Biochemist: The target is dTDP-4-dehydrorhamnose reductase from Pseudomonas, with this sequence: MRATCPQHVLVRFGWLLDDSADGVLGRFLSRAKEPGELLLADDRRGNPTPVDDAARVIISVIKQLDCEAPLWGTYHYAGHEATTPLALGQALLTEARLLHPLAIESPTAQAHAARPDAAEEPQHAVLACKKILHTFGIKPRAWRAGLPSLLDRYYRHV

The starting design is a 68-residue minibinder: PSFIFFYVSFVSVKFKLKSSSMRPAILKALKEAREEASESSKSGDNPDAKENEKVIDKLQKILEELIQ

Structure prediction before any mutation:
Amino acid sequence: MRATCPQHVLVRFGWLLDDSADGVLGRFLSRAKEPGELLLADDRRGNPTPVDDAARVIISVIKQLDCEAPLWGTYHYAGHEATTPLALGQALLTEARLLHPLAIESPTAQAHAARPDAAEEPQHAVLACKKILHTFGIKPRAWRAGLPSLLDRYYRHV
Amino acid sequence: PSFIFFYVSFVSVKFKLKSSSMRPAILKALKEAREEASESSKSGDNPDAKENEKVIDKLQKILEELIQ
């Protein structure tokens, strides 16, 4: 009966990162090939979540739904640990220069709070990882560990 | 100067029905997530909605490679 119930499992992800050329990561890396400034916020936090990691999580969840346990509910998953766009951008450039020449060495901080309505994101991922870990045994992975695969795929098509 | 926006809003994937195989269940859930992102993009309520559609497409490609 569980498979035909109207109940569901919903997984919400943090900041998903993919290797599409016209995605947020691809546009950032494309811009980094040219001289200039890359402005990134240092006053907001979130959890980068490589798309490969999200795929692993989805596969693990659906495999376990076949076990007839009542696992319905809302779960959150995000890569460990929370960071800023500025720190994420620096990590991306550090890894990317191993694969491709870049014109920009470091991003430049610019506070997002300069906008009147700007608000910081809370560190929501810590609580989410406990529930999905306790229910599905899914551990958060370090988002830095996922960057080489994203960048290898991105630069393979350049 | 170029302000690069990394804040892709939460992408949610929902599994409503248990499938007899994993592939149809995943593809259905991703199709629904894409439709939700497409509706939000057209209404203008979420400036990240178009980016969410692209990420969902890439996620689908990765999952299809992992599922034999």
């Amino acid at each position: 009966m569980r498979a035909t119930c109207p109940q569901h499992v919903l997984v919400r992800f943090g900041w998903l990162l993919d290797d599409s050329a016209d995605g947020v990561l691809g546009r950032f890396l494309s811009r980094a090939k040219e001289p200039g400034e890359l402005l990134l916020a240092d006053d907001r936090r979130g959890n980068p979540t490589p798309v490969d990691d999200a795929a692993r999580v989805i596969i693990s969840v659906i495999k376990q739904l076949d076990c007839e346990a009542p696992l319905w509910g809302t779960y959150h998953y995000a890569g460990h640990e929370a960071t800023t766009p500025l720190a994420l951008g620096q990590a991306l450039l550090t890894e990317a220069r191993l694969l491709h020449p870049l014109a920009i060495e470091s991003p430049t901080a610019q506070a997002h709070a300069a906008r009147p309505d700007a608000a910081e994101e809370p560190q929501h991922a810590v609580l989410a990882c406990k529930k999905i870990l306790h229910t599905f045994g899914i551990k958060p992975r370090a988002w830095r560990a996922g960057l080489p695969s994203l960048l290898d795929r991105y630069y393979r098509h350049v | 100067p170029s302000f690069i926006f990394f804040y892709v809003s939460f992408v949610s994937v929902k599994f409503k029905l248990k499938s007899s195989s994993m592939r149809p269940a995943i593809l259905k859930a991703l199709k629904e997530a894409r439709e939700e992102a497409s509706e939000s993009s057209k209404s203008g309520d979420n400036p990240d909605a178009k980016e969410n559609e692209k990420v969902i497409d890439k996620l689908q490609k990765i999952l299809e490679e992992l599922i034999q």

What is the site like?

Structural biologist: It combines an exposed strand edge, a largely hydrophobic helix face and neighbouring loops. All structures and binding outcomes here are computer predictions, not measurements.

Biochemist: In the binder, is leucine in place of Val11, with tyrosine in place of Ala25, harmful or helpful?

Structural biologist: Very harmful, apparently: no reliable complex is predicted. Val11 pairs its backbone with target Phe13 and touches target Leu16, while Ala25 meets target Ile62. Either larger replacement may crowd the interface.

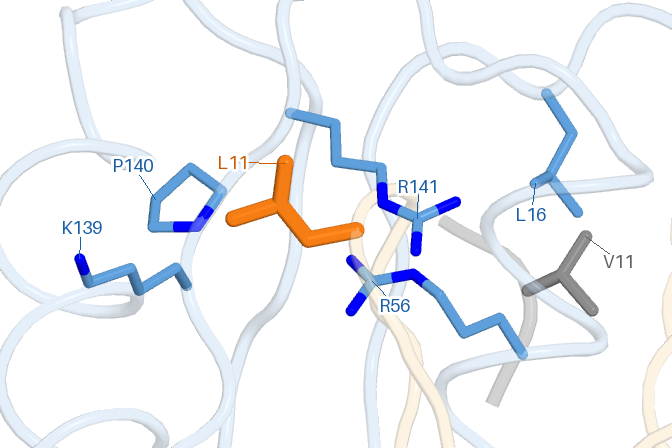
Leucine in place of Val11, overlaid on the earlier pose near target Leu16, with the old side chain gray, the new orange and target residues blue. These views use one predicted model apiece and draw its polar contacts as dashes; a bond that most other predictions lack is treated as absent in the text.

Biochemist: What affinity change is expected with tyrosine in place of Phe10, asparagine in place of Val11 and methionine in place of Lys18?

Structural biologist: A large decrease, with no dependable binding mode. Originally, Phe10 lies along target Arg12 to Gly14, and Lys18 against target Asp66. Polar asparagine may be a poor partner for target Leu16.

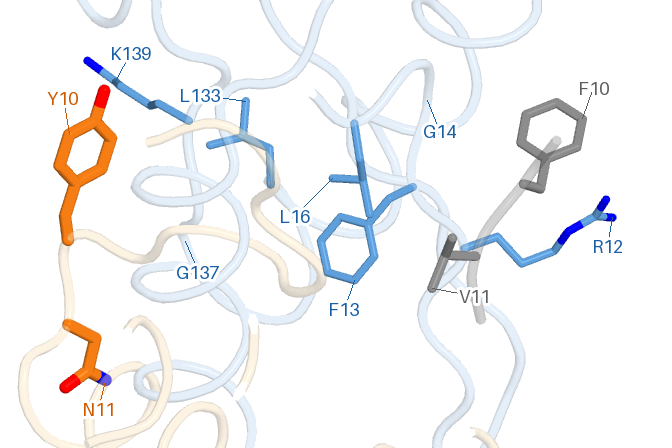
Tyrosine and asparagine in place of Phe10 and Val11, overlaid on the earlier pose near target Phe13 and Leu16.

Biochemist: Any binding benefit from histidine in place of Tyr7 and tyrosine in place of Phe10?

Structural biologist: Yes, a predicted benefit, and both carry forward. Position 7 trades packing against target Trp15 and Arg44 for a backbone hydrogen bond to Trp15, while Tyr10 only grazes target Phe13. The binder's N-terminal loop gains contacts with target Arg31, Glu37 and Gln110, which may contribute.

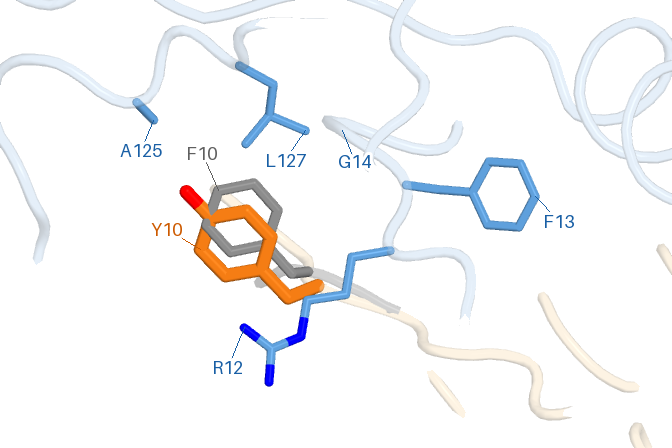
Tyrosine in place of Phe10, beside target Arg12, Phe13 and Gly14.

Biochemist: With valine in place of Phe15 and serine in place of Lys18, how well does it bind?

Structural biologist: Far less well, by prediction, with no convincing placement. Lys18 hardly reaches the target, but Phe15 covers target Ile58, Val61, Ile62 and Leu65. Valine may be too small for that patch.

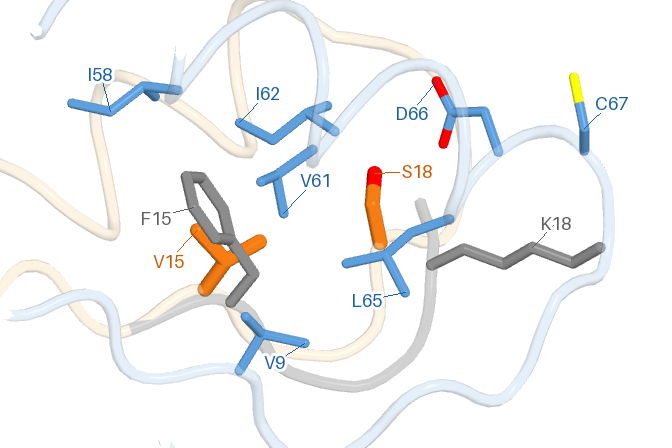
Valine and serine in place of Phe15 and Lys18, near target Ile62 and Asp66.

Biochemist: Does tyrosine in place of Phe3, with arginine in place of Ile26, favour or disfavour binding?

Structural biologist: It strongly disfavours predicted binding, leaving the complex uncertain. Phe3 contacts target Leu39, Gln110 and Arg115. Ile26 rests on target Ile58 and Ile62, where burying a charge is probably costly.

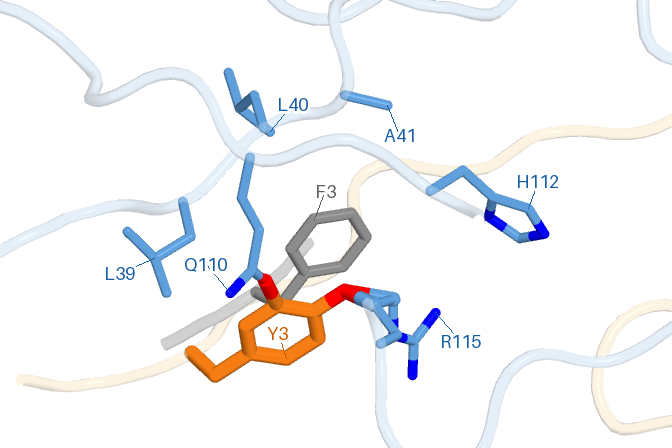
Tyrosine in place of Phe3, near target Leu39, Gln110 and Arg115.

Biochemist: Predict target engagement with glutamine in place of both Phe5 and Lys54, and valine in place of Ala25.

Structural biologist: Weaker engagement is expected. Position 5 loses its packing against target His112 and Arg115, and Val25 only brushes target Ile62. Gln54 hydrogen-bonds to target Asp22 but gives up the salt bridge.

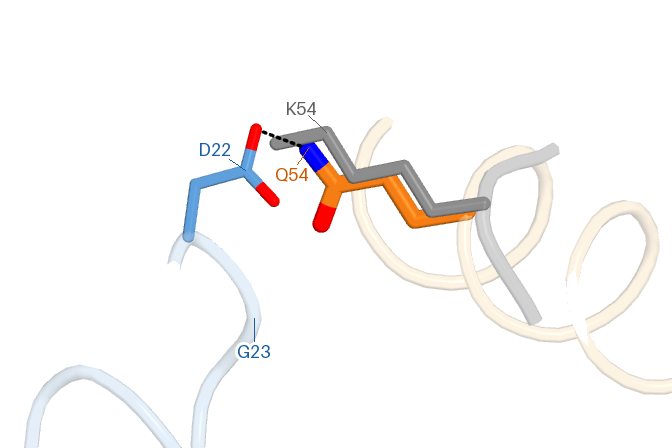
Glutamine in place of Lys54, beside target Asp22 and Gly23.

Biochemist: Is tyrosine in place of Phe3, with glutamine in place of Val8, harmful or helpful?

Structural biologist: Helpful, the prediction suggests, so both join the best design so far. Tyr3 keeps target Leu39 and exchanges packing against target Gln110 and Arg115 for a hydrogen bond to target His112, plausibly through its hydroxyl. Position 8 still touches target Trp15. This casts suspicion on Arg26 in the earlier pairing.

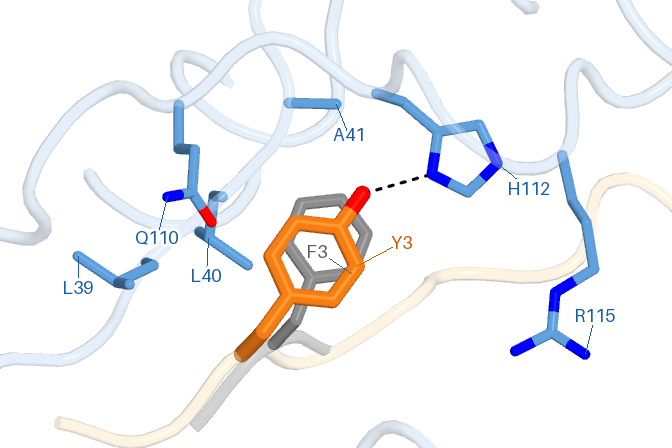
Tyrosine in place of Phe3, near target Leu39 and His112.

Biochemist: What affinity change is expected with glutamate in place of Asp48 and valine in place of Lys58?

Structural biologist: A large decrease, without a trustworthy complex. Asp48 has no lasting target contact, so the likelier cause is removing Lys58's salt bridge to target Asp19.

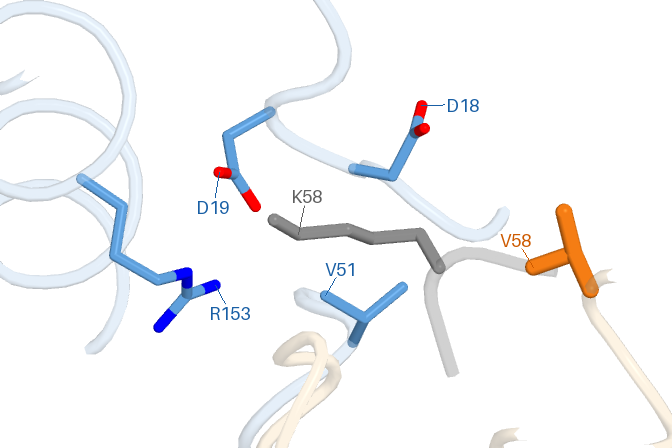
Valine in place of Lys58, overlaid on the earlier pose near target Asp18 and Asp19.

Biochemist: Any benefit from methionine in place of Ala25 and tyrosine in place of Lys58?

Structural biologist: None. It's a large predicted liability. Met25 still meets target Ile62, and Tyr58 hydrogen-bonds to target Asp19 while touching more neighbours. Those contacts may not make up for the lost charge pair.

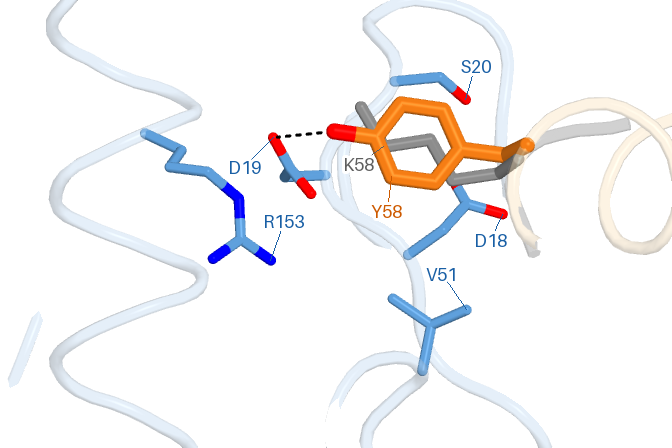
Tyrosine in place of Lys58, near target Asp19, Ser20 and Val51.

Biochemist: How well does it bind with leucine in place of Gln8, threonine in place of Leu17 and valine in place of Leu59?

Structural biologist: Much less well, as modelled, with no clear docking. Beforehand, Gln8 touches target Trp15, Leu17 skims target Gln7, and Leu59 nestles against target Ala54, Ala55 and Ile58. Valine might underfill that spot, but nothing isolates it.

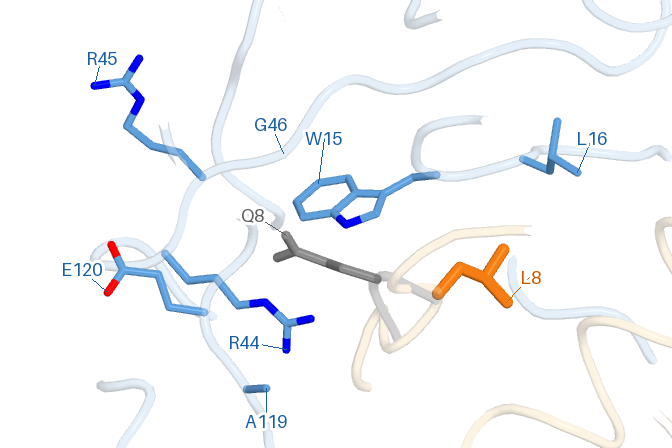
Leucine in place of Gln8, near target Trp15 and Arg44.

Biochemist: Does tryptophan in place of Ser2, with leucine in place of Ser9, favour or disfavour binding?

Structural biologist: It disfavours predicted binding. Trp2 keeps the backbone pairing with target Glu37 and Leu39 but loses a hydrogen bond to target Arg31. Leu9 loses the backbone bond to target Trp15. Added bulk seemingly doesn't compensate.

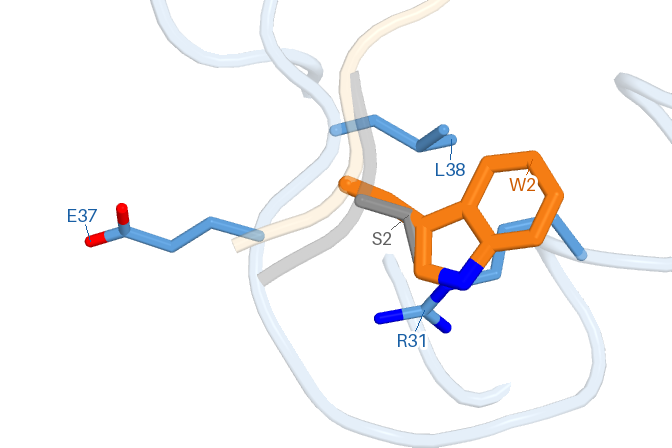
Tryptophan in place of Ser2, beside target Arg31, Glu37 and Leu38.

Biochemist: Predict engagement with tyrosine in place of Phe5 and tryptophan in place of Phe15.

Structural biologist: Much weaker engagement is expected, and no credible arrangement emerges. Phe5 leans on target His112, and Phe15 fits against the hydrophobic helix, where tryptophan may be too bulky.

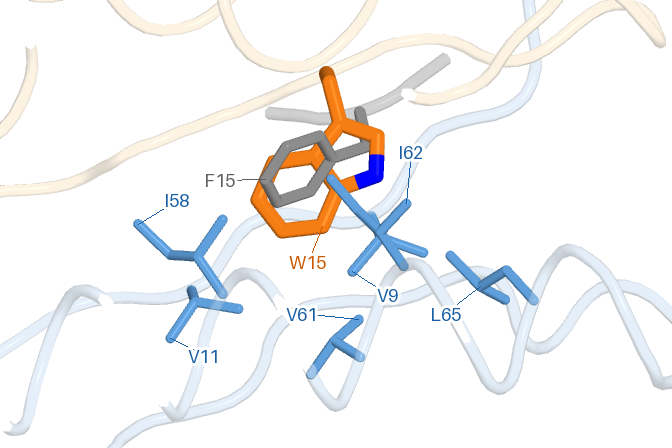
Tryptophan in place of Phe15, near target Val61, Ile62 and Leu65.

Biochemist: Is isoleucine in place of Pro1, with methionine in place of both Tyr3 and Leu59, harmful or helpful?

Structural biologist: Harmful, according to the prediction. Positions 1 and 3 still touch target Leu39, and Met59 trades target Ala55 for Val51. Losing Tyr3's bond to target His112 and Ile4's contact with target Leu40 may explain it.

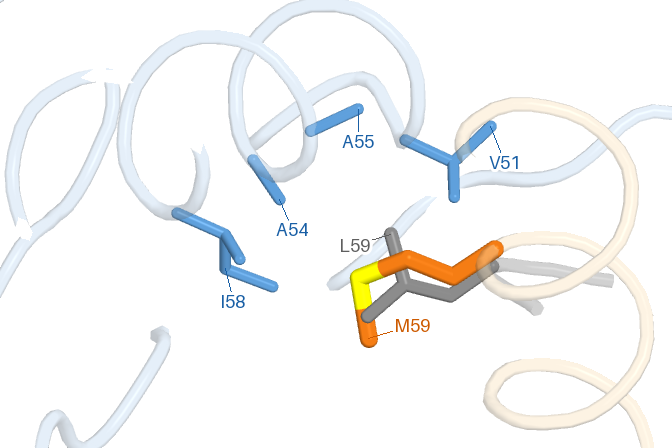
Methionine in place of Leu59, near target Val51, Ala54 and Ile58.

Biochemist: What affinity change is expected with histidine in place of Phe5, glycine in place of Lys14 and valine in place of Phe15?

Structural biologist: A large decrease. His5 scarcely reaches target His112, and Gly14 gives up packing against target His8 and Leu10, perhaps also loosening the strand. Val15 keeps its backbone bond to target Val9 but loses target Ile58 and Val61.

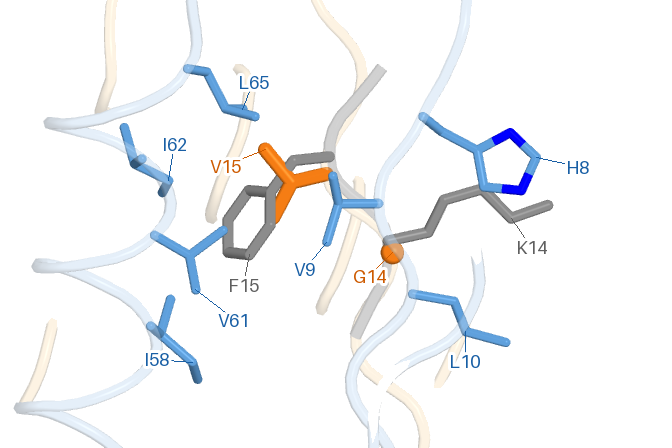
Glycine and valine in place of Lys14 and Phe15, near target His8, Val9 and Ile62.

Biochemist: Any benefit from serine in place of Pro1 and asparagine in place of both Ser2 and Ser12?

Structural biologist: Yes, a predicted benefit, and all three are kept. Ser1 leaves target Leu39 and makes a backbone hydrogen bond to target Arg31. Asn2 holds target Leu39 but releases target Arg31 and Glu37. Asn12 stays on target Leu10 and adds a hydrogen bond to target Arg12, perhaps through longer reach. No single substitution can take the credit.

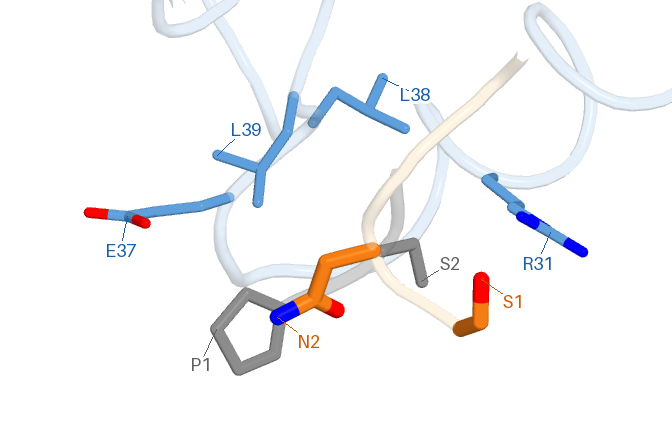
Serine and asparagine in place of Pro1 and Ser2, near target Arg31 and Leu39.

Biochemist: With leucine in place of Phe6 and alanine in place of Lys58, how well does it bind?

Structural biologist: Less well than the best design so far, by prediction. Leu6 gains target Leu92 but loses the ring's contacts with target Trp15, Val24 and Pro85. Ala58 cannot form the salt bridge to target Asp19.

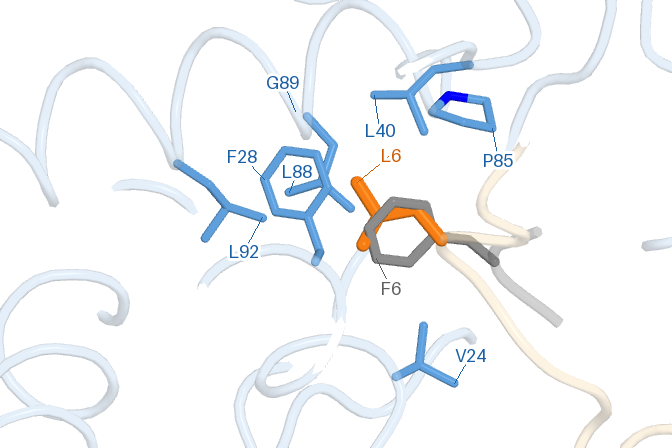
Leucine in place of Phe6, among target Phe28, Leu40 and Leu88.

Biochemist: Does glutamate in place of Met22, with valine in place of Lys58, favour or disfavour binding?

Structural biologist: It heavily disfavours modelled binding, with no settled complex. Met22 lies against target Ile62 and Lys63, a contact that may need a nonpolar chain, and Lys58's charge is again removed.

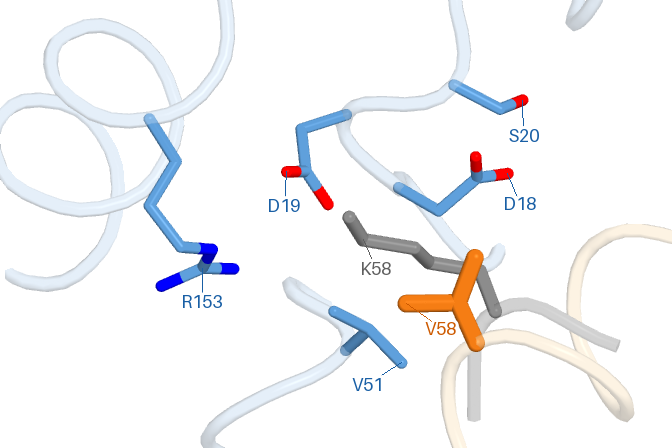
Valine in place of Lys58, near target Asp18, Asp19 and Arg153.

Biochemist: Predict engagement with isoleucine in place of both Val11 and Phe15.

Structural biologist: No real change is expected, and neither is kept. Both backbone pairings survive, Ile11 still meets target Leu16, and Ile15 retains target Val61, Ile62 and Leu65, though not Ile58. Isoleucine seems an adequate hydrophobic stand-in.

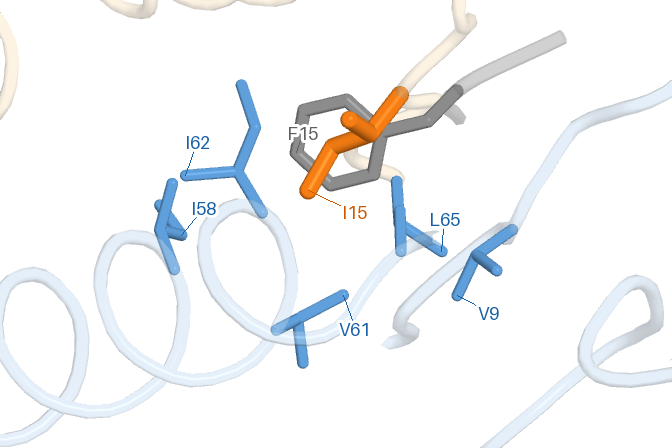
Isoleucine in place of Phe15, near target Val61, Ile62 and Leu65.

Biochemist: Which design is best overall?

Structural biologist: The one carrying Ser1, Asn2, Tyr3, His7, Gln8, Tyr10 and Asn12. Its interface is confidently modelled, and it is predicted to bind far better than the start: SNYIFFHQSYVNVKFKLKSSSMRPAILKALKEAREEASESSKSGDNPDAKENEKVIDKLQKILEELIQ

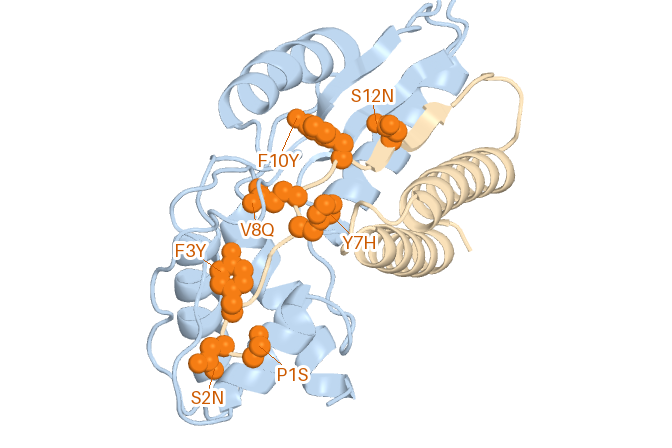
The final complex, with the target pale blue, the binder pale orange and side chains that differ from the start as orange spheres.

Biochemist: What does this target want from a binder?

Structural biologist: Every step combines substitutions, so individual preferences are inferences. The predictions favour a strand whose positions 11, 13 and 15 pair with target Phe13, Val11 and Val9, with valine or isoleucine at 11 and phenylalanine or isoleucine at 15. Nonpolar binder residues Met22, Ile26, Leu59 and Leu63 cover the target helix, alongside a small Ala25, while Lys54 and Lys58 pair with target Asp22 and Asp19.

In the binder's N-terminal loop they favour tyrosine at 3 and phenylalanine at 5 and 6, with small polar residues at 1 and 2, as at strand position 12. They argue against removing the charge at 58, putting charges against the hydrophobic helix, enlarging 25, or using leucine or asparagine at 11 and valine or tryptophan at 15.